A histidine stands on a helix at the heart of this site, offering a ring that can both form hydrogen bonds and lie against nonpolar groups. It belongs to a Helicobacter protein containing a ferrous iron transporter FeoA-like domain, and the binder is a nanobody. Nothing here is measured at the bench: every structure and every effect is computed.

Target: MTLYEGIEGQTYKIIQIKTPDETLAHRLLSLGLTKDSQIFLERFSSNKATLAIQINHSKLALRDSEAQIIIVEPL

Starting nanobody: EVQLVESGGGLVQPGGSLRLSCAASGRSISNLSIGWFRQAPGQEREFVALILRRDGDTDYSDSAKGRFTISRDNAKNTVYLQMNSLKPEDTGVYFCAALDFDPTFQEYWGQGTQVTVSS

In silico complex, binder last:
């Protein structure tokens, strides 16, 4: 499943990142978004165009298109 | 198909130095972005440093800036992490990871090398 299909308030484990975009991949890596990382899905925006997540000690916002390239499983 | 082997870990006193090596095979490191991560006991794996494949630009975590240096030797197909001014909180298993973008994005991980900073 993709992170975009996730449920608010639930924690997921990253299985894989699927992106051709090197700049995005490097940024995600430096933020700790890698295989086996745990992501807490805090909240979707009202139209689900963005979502707030927490990883390690950081909060970030992801766009729907970014959440769709992050493959996860429930923790 | 990229294989990564870390080495250079060990026991060191606070204030000491270590150099970690990440030997790659299967592809030239000139075509890979390579990073270091660490995992302390009871903690999640955290980012330490990254060196980009094209221009060799680097990025560091806040805890690594000023103390750690990532570098590469294309002739030896090896990436290094020079760690200076080591602290007990640097203790953990250090992993290297390779990002390969051809033909599709792939993420490869080494087995890890233990670094222990203790008196």
């Amino acid at each position: 499943m993709t992170l975009y299909e996730g449920i608010e308030g639930q924690t997921y484990k990253i299985i894989q990142i699927k992106t051709p975009d090197e700049t995005l991949a490097h940024r995600l890596l430096s933020l700790g978004l890698t295989k086996d990382s745990q992501i807490f899905l805090e909240r979707f925006s009202s139209n689900k165009a963005t979502l707030a997540i927490q990883i390690n000690h950081s909060k970030l916002a992801l766009r729907d298109s970014e959440a769709q390239i992050i493959i996860v499983e429930p923790l | 198909e990229v294989q990564l082997v870390e080495s250079g870990g060990g026991l060191v006193q606070p204030g000491g130095s270590l150099r970690l090596s990440c030997a790659a095979s299967g592809r030239s490191i000139s075509n890979l972005s390579i990073g270091w991560f660490r995992q302390a006991p009871g903690q999640e794996r955290e980012f330490v440093a990254l060196i980009l494949r094209r221009d060799g630009d680097t990025d560091y975590s806040d805890s690594a800036k000023g103390r750690f240096t990532i570098s590469r030797d294309n002739a030896k197909n090896t990436v290094y992490l020079q760690m200076n001014s080591l602290k007990p909180e640097d203790t953990g298993v250090y992993f290297c990871a390779a990002l390969d973008f051809d033909p599709t994005f792939q993420e490869y991980w080494g087995q890890g090398t233990q670094v222990t900073v203790s008196s």

Numbering is sequential along each chain and follows no antibody scheme. The nanobody's CDRs gather around the target helix bearing E22, A25, H26 and L29, while its framework meets S30 and the loop residues T34, K35 and N56. Each design makes swaps in the parent, meaning the best nanobody so far, and is compared with it.

The first design pairs R53V in CDR2 with E107A in CDR3. R53 forms a salt bridge with target E22, while E107 rests on target T34 and hydrogen-bonds to the backbone of K35. The variant is predicted to lose a great deal of affinity and has no reliable docked structure. Neither new side chain can hydrogen-bond, so two polar anchors probably go at once.

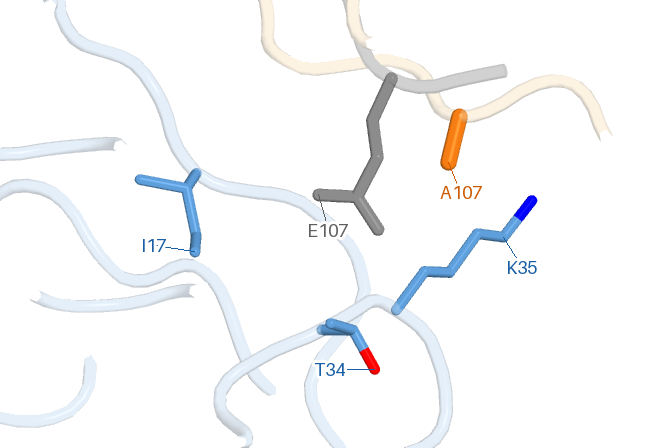
The E107A swap near target I17, T34 and K35, with the old side chain gray, the new one orange and target residues blue. Dashes in these pictures mark polar contacts in a single prediction; only those that persist from model to model count as bonds in the text.

R53Y and R54Y replace the arginine bridged to target E22 and a neighbor that only grazes it. This design is probably far looser than the parent, and its position on the target is uncertain. Removing two positive charges beside a glutamate is a plausible cause.

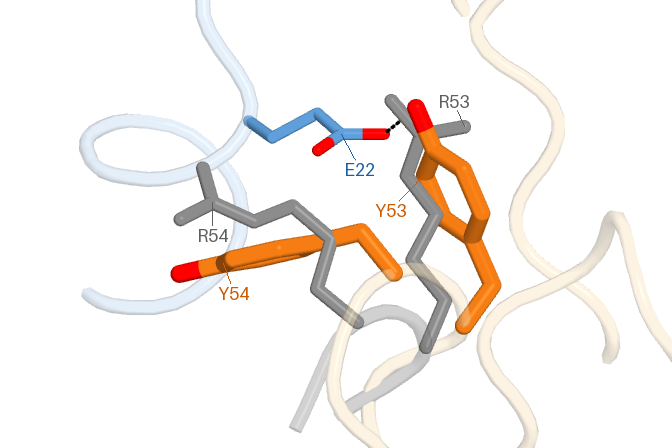
R53Y and R54Y beside target E22.

F101I changes a CDR3 ring that lies across target E22, A25 and H26. In the computational screen, this swap alone is predicted to weaken binding sharply. No dependable complex emerges, but since isoleucine is also hydrophobic, the ring's breadth and flatness seem to matter.

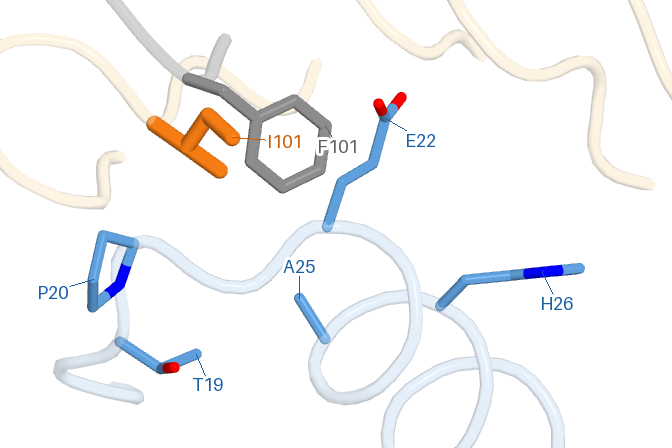
F101I with target E22, A25 and H26.

The next design combines S33G, F101S and F105Y. S33 in CDR1 touches and hydrogen-bonds to target H26, F101 covers the helix, and F105 in CDR3 sits against target I17 and A25. On this prediction, binding would be weaker, with the docking unresolved. Losing the F101 ring could suffice, although the swaps cannot be separated.

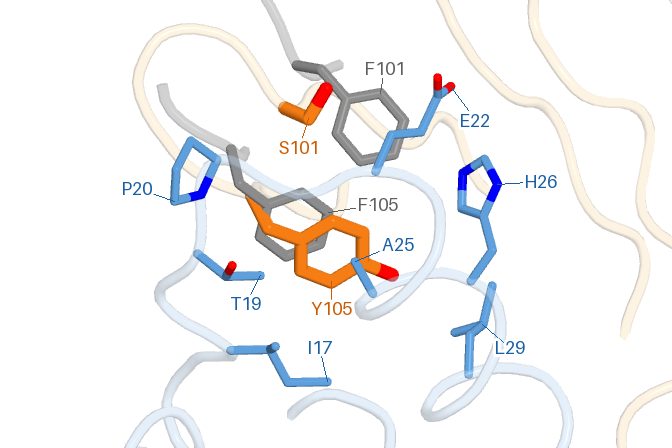
F101S and F105Y among target I17, E22, A25 and H26.

S33K on its own exchanges the small hydroxyl partner of target H26 for a long, charged chain. Versus the parent, it is probably the weaker binder. Its placement is unclear, though lysine may simply be too long for a spot so close to the histidine.

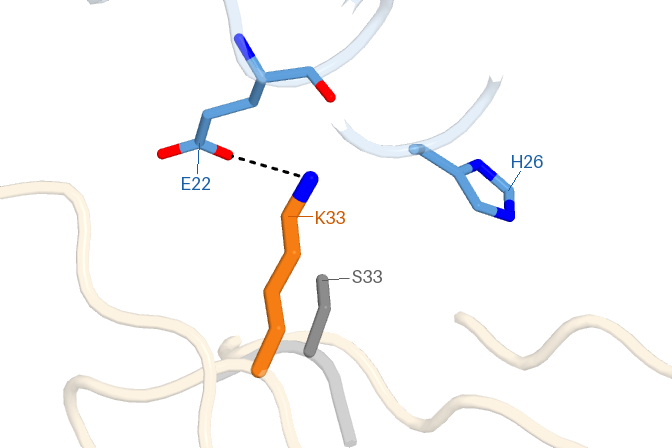
S33K near target E22 and H26.

S33K then appears with R53N and D59S, altering the hydrogen bond to target H26, the bridge to E22 and a glancing contact with S30. The variant is expected to lose affinity and finds no settled orientation. Lysine is unfavorable alone, so little can be inferred about its companions.

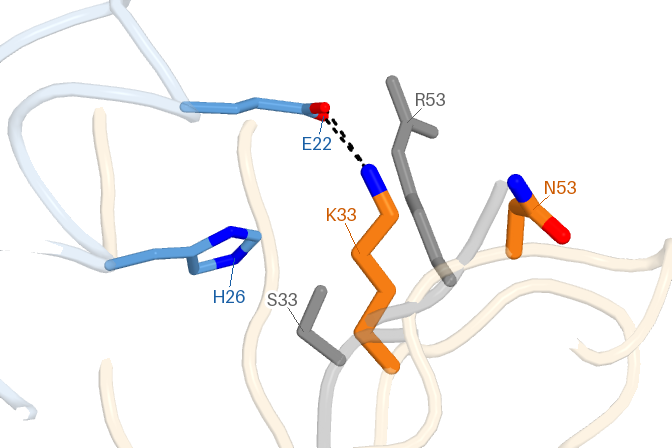
S33K and R53N with target E22 and H26.

S33R, L99S and F105L change the serine at target H26, the CDR3 leucine on target L29 and the ring on I17 and A25. The result is probably much looser than the parent. Without a trustworthy structure, crowding at the histidine and lost hydrophobic cover on L29 both remain possible explanations.

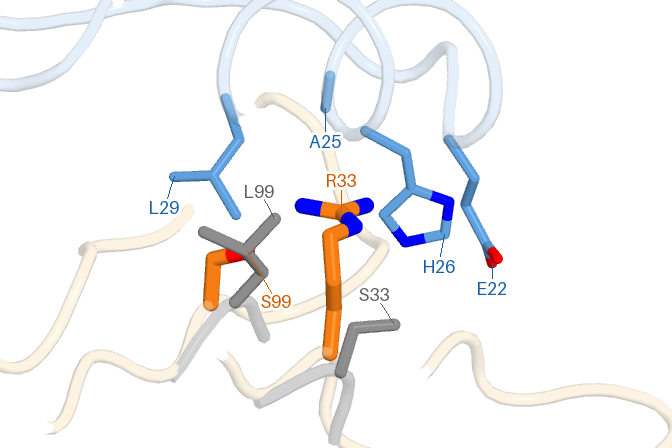
S33R and L99S, laid onto the parent's pose, near target H26 and L29.

E107Q neutralizes the glutamate that meets target T34 and the K35 backbone. Binding is predicted to be essentially unchanged, and the parent stays. Glutamine keeps the backbone hydrogen bond and leans on K35 in place of T34, while binder L50 slips off target L29. The charge therefore seems dispensable when hydrogen bonding survives.

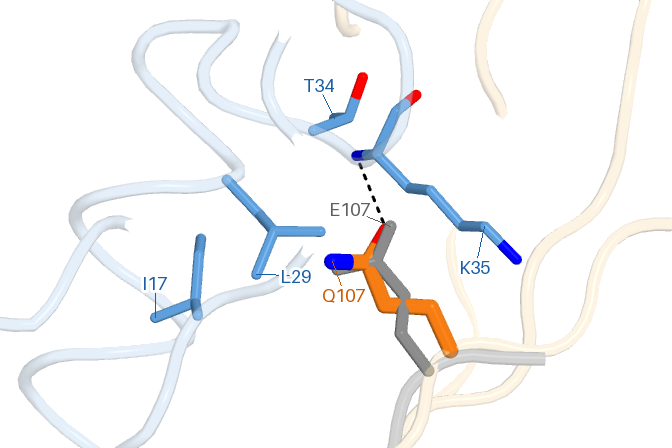
E107Q beside target T34 and K35.

L50I reshapes a CDR2 leucine that contacts target H26 and L29. On this prediction, the swap would make binding weaker, and it yields no convincing complex. The two side chains are isomers, so branching closer to the backbone presumably spoils the fit.

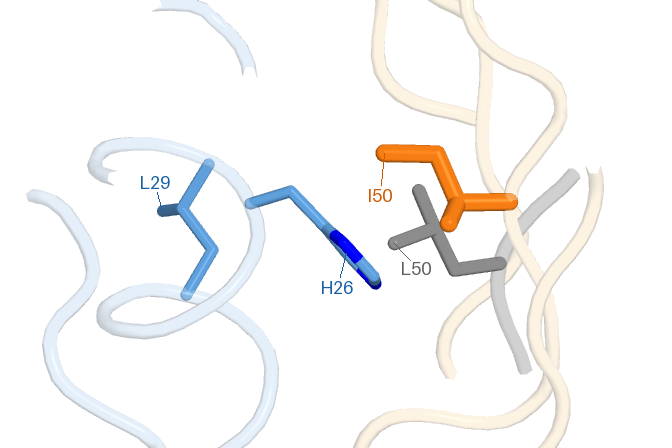
L50I with target H26 and L29.

L99I alters the leucine on target L29, and the accompanying D102G removes a CDR3 side chain with no lasting target contact. This variant is probably a weaker binder than the parent, with an ill-defined interface. The contacts offer no explanation, though glycine might loosen the loop carrying F101.

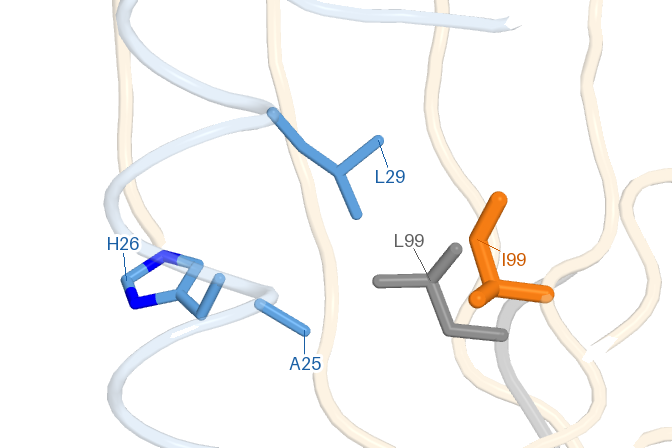
L99I near target A25, H26 and L29.

L99I returns with T104V and F105I. In the parent, L99 meets target L29, F105 meets I17 and A25, and T104 has no steady partner. The variant is expected to keep roughly the parent's affinity and is not adopted. I99 still touches L29, I105 lies against I17 and T19, and V104 brushes Q16. In the framework, F37 leaves target L29 and R45 loses hydrogen bonds to T34 and N56. Isoleucine can apparently serve at 99, and a ring seems optional at 105.

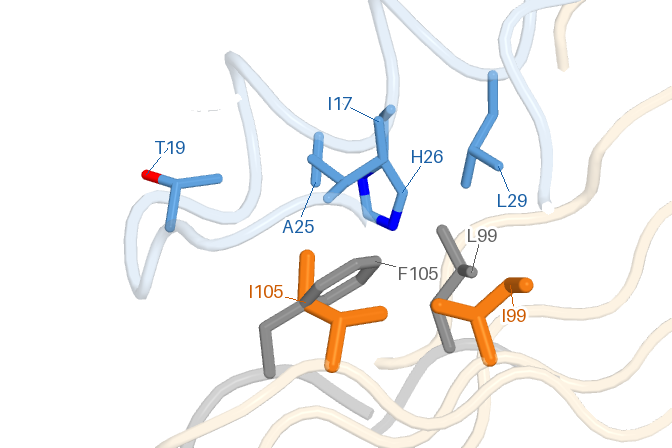
L99I and F105I among target I17, T19 and L29.

L99M puts a flexible, unbranched side chain in place of the leucine against target L29. It is probably indistinguishable from the parent, which is retained. Methionine makes the same contact, suggesting that this position accepts several hydrophobic shapes.

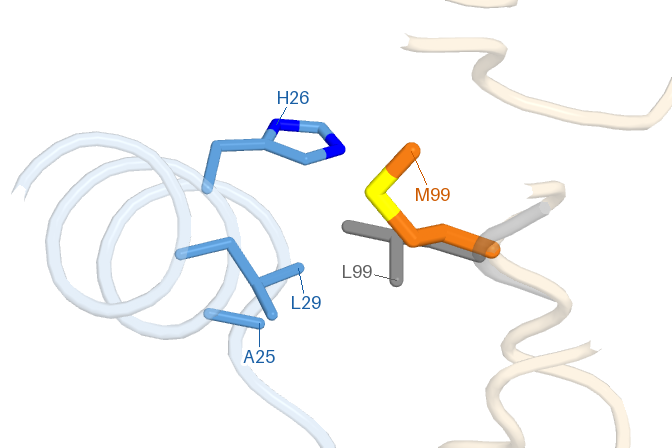
L99M with target A25, H26 and L29.

L50K, L99Q and F105Y add polar groups where the parent has nonpolar contacts: L50 with target H26 and L29, L99 with L29, and F105 with I17 and A25. Together they are predicted to weaken binding severely, leaving no credible arrangement. Burying charged or polar groups against this hydrophobic patch is probably costly.

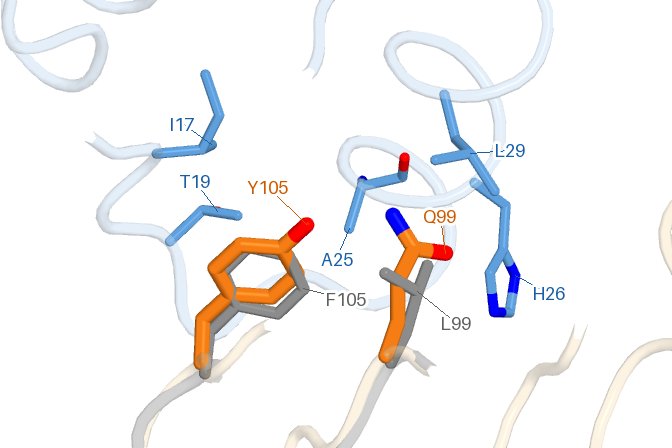
L99Q and F105Y, laid onto the parent's pose, near target I17, A25 and L29.

F105H substitutes a smaller, polar ring for the one on target I17 and A25. On this prediction, binding would be weaker. H105 shifts to target T19 and P20 and hydrogen-bonds to the T19 backbone. The backbones of binder residues 104 and 105 bond to target Q16, and R53 lies closer against E22. However, both S33 and F101 lose hold of target H26, which probably outweighs the new bonds.

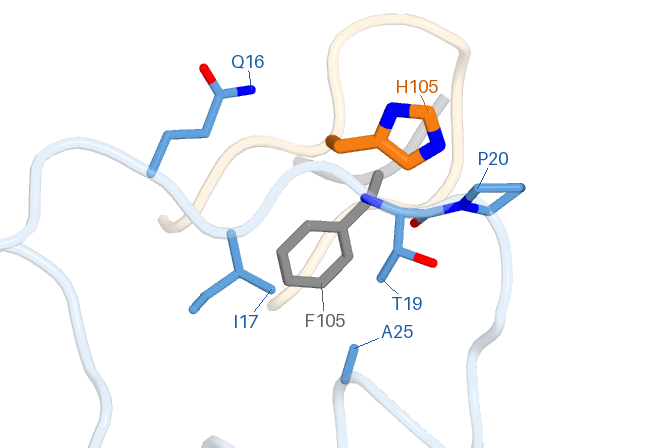
F105H among target Q16, I17, T19 and P20.

F101R, F105N and E107W replace both CDR3 rings, which cover the target helix and I17, along with the glutamate at target T34 and K35. Versus the parent, this is probably a far weaker binder, and it cannot be placed with confidence. Losing F101 is again a likely contributor, though all three swaps change the chemistry drastically.

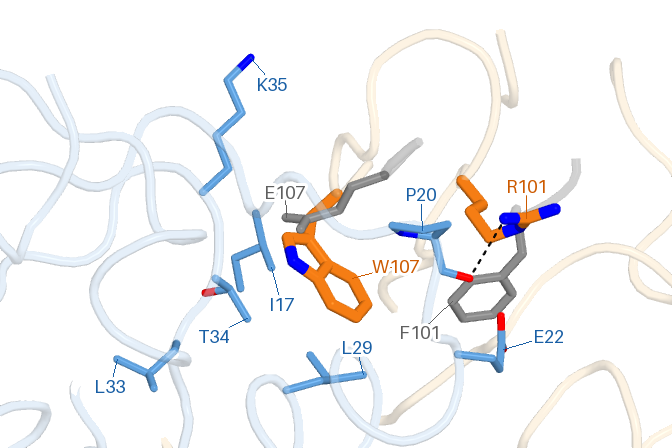
F101R and E107W near target E22, L29, T34 and K35.

S33T, L52S and R53Y change two residues touching target H26 and the arginine paired with E22. The variant is expected to lose much of its affinity, and its geometry is indeterminate. Loss of the salt bridge is one candidate, shared with the other designs that replace R53, but none tests it alone.

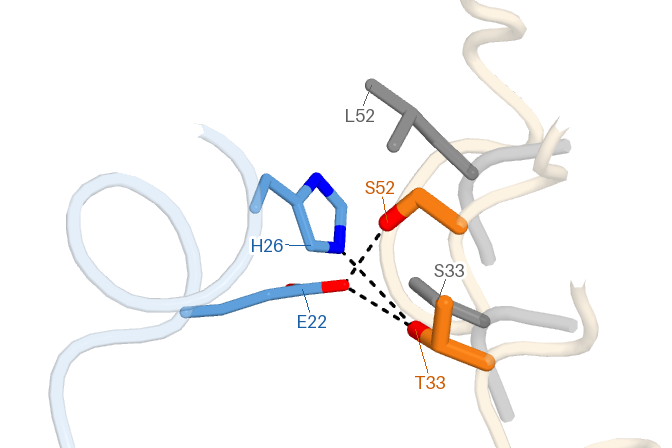
S33T and L52S with target E22 and H26.

L52N exchanges the CDR2 leucine against target H26 for an amide, while T104V changes a residue with no steady contact. The pair is probably tighter than the parent and becomes the new parent. N52 hydrogen-bonds to H26, V104 remains unengaged, and binder F105 gains a contact with target L29 as L50 loses one. A second polar partner for the histidine is an attractive explanation, although valine's share is unknown.

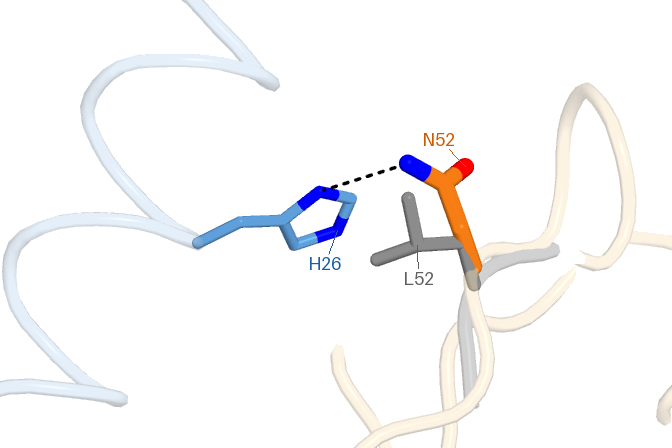
L52N beside target H26.

F105V shrinks the ring that now touches target I17, A25 and L29. This swap is predicted to strengthen binding and is carried forward. Valine keeps I17 and A25, and its backbone hydrogen-bonds to that of target T19. Binder V104 settles on target K18, L99 reaches A25 and N52 rests against H26, though F101 draws away from the histidine. A compact nonpolar side chain probably lets CDR3 approach the target's main chain while still covering I17, which H105 does not.

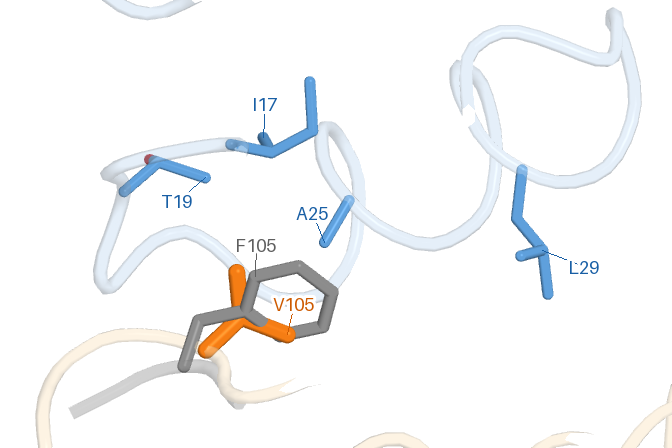
F105V among target I17, T19, A25 and L29.

L32Y in CDR1 and D57S in CDR2, both at positions without steady target contacts, join L99I, where leucine now touches target A25 and L29. On this prediction, binding would be stronger, and all three are kept. I99 touches only L29, while Y32 and S57 still make no lasting contact. Binder F101 regains target H26 and the backbone of framework E44 bonds to target N56, but F37 leaves L29 and V105 leaves A25. These shifts do not clearly explain the gain, and no single swap can be credited.

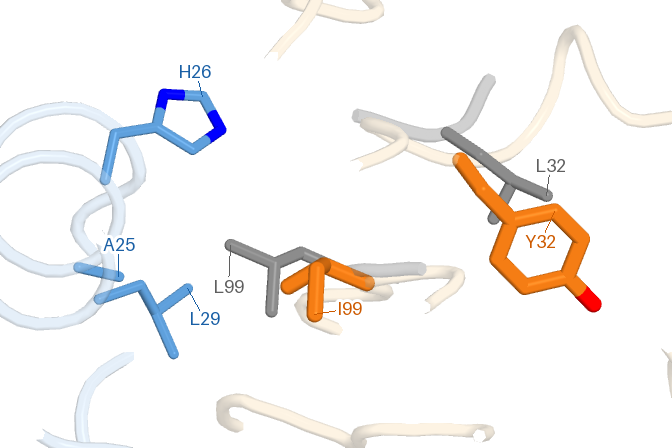
L32Y and L99I with target A25, H26 and L29.

That design is the best overall. It carries L32Y, L52N, D57S, L99I, T104V and F105V, has a confidently modelled interface, and is predicted to bind far better than the starting nanobody.

Final nanobody: EVQLVESGGGLVQPGGSLRLSCAASGRSISNYSIGWFRQAPGQEREFVALINRRDGSTDYSDSAKGRFTISRDNAKNTVYLQMNSLKPEDTGVYFCAAIDFDPVVQEYWGQGTQVTVSS

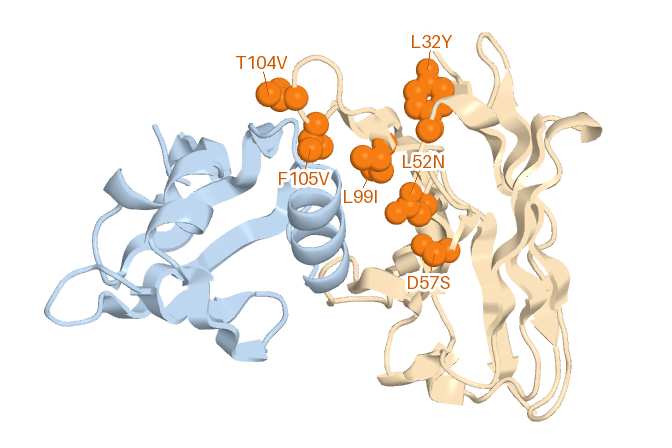
The final complex, with the target pale blue, the binder pale orange and side chains that differ from the start shown as orange spheres.

The predictions favor a binder that encloses target H26 with a small hydrogen-bonding serine at 33, leucine at 50 and a broad phenylalanine at 101. Asparagine suits 52, though in the final model it touches the histidine without the earlier hydrogen bond. Target E22 appears to want positive charge, supplied by salt bridges from R53 and R54. Target L29 calls for a hydrophobic residue at 99, where leucine, methionine and isoleucine can all serve. At 105 the predictions prefer compact valine, whose backbone finally pairs with target I17 and T19 while V104 rests on K18 and T19. Target T34 and K35 take hydrogen bonds from framework R45, and the K35 backbone takes another from glutamate or glutamine at 107. F37, W109, F47 and E44 complete the framework contact.

The predictions disfavor lysine at 33, isoleucine at 50 or 101, and histidine at 105. On the weaker evidence of combined swaps, they also argue against stripping the charge beside E22 or placing polar groups over L29. New hydrogen bonds elsewhere are not expected to compensate for letting go of H26.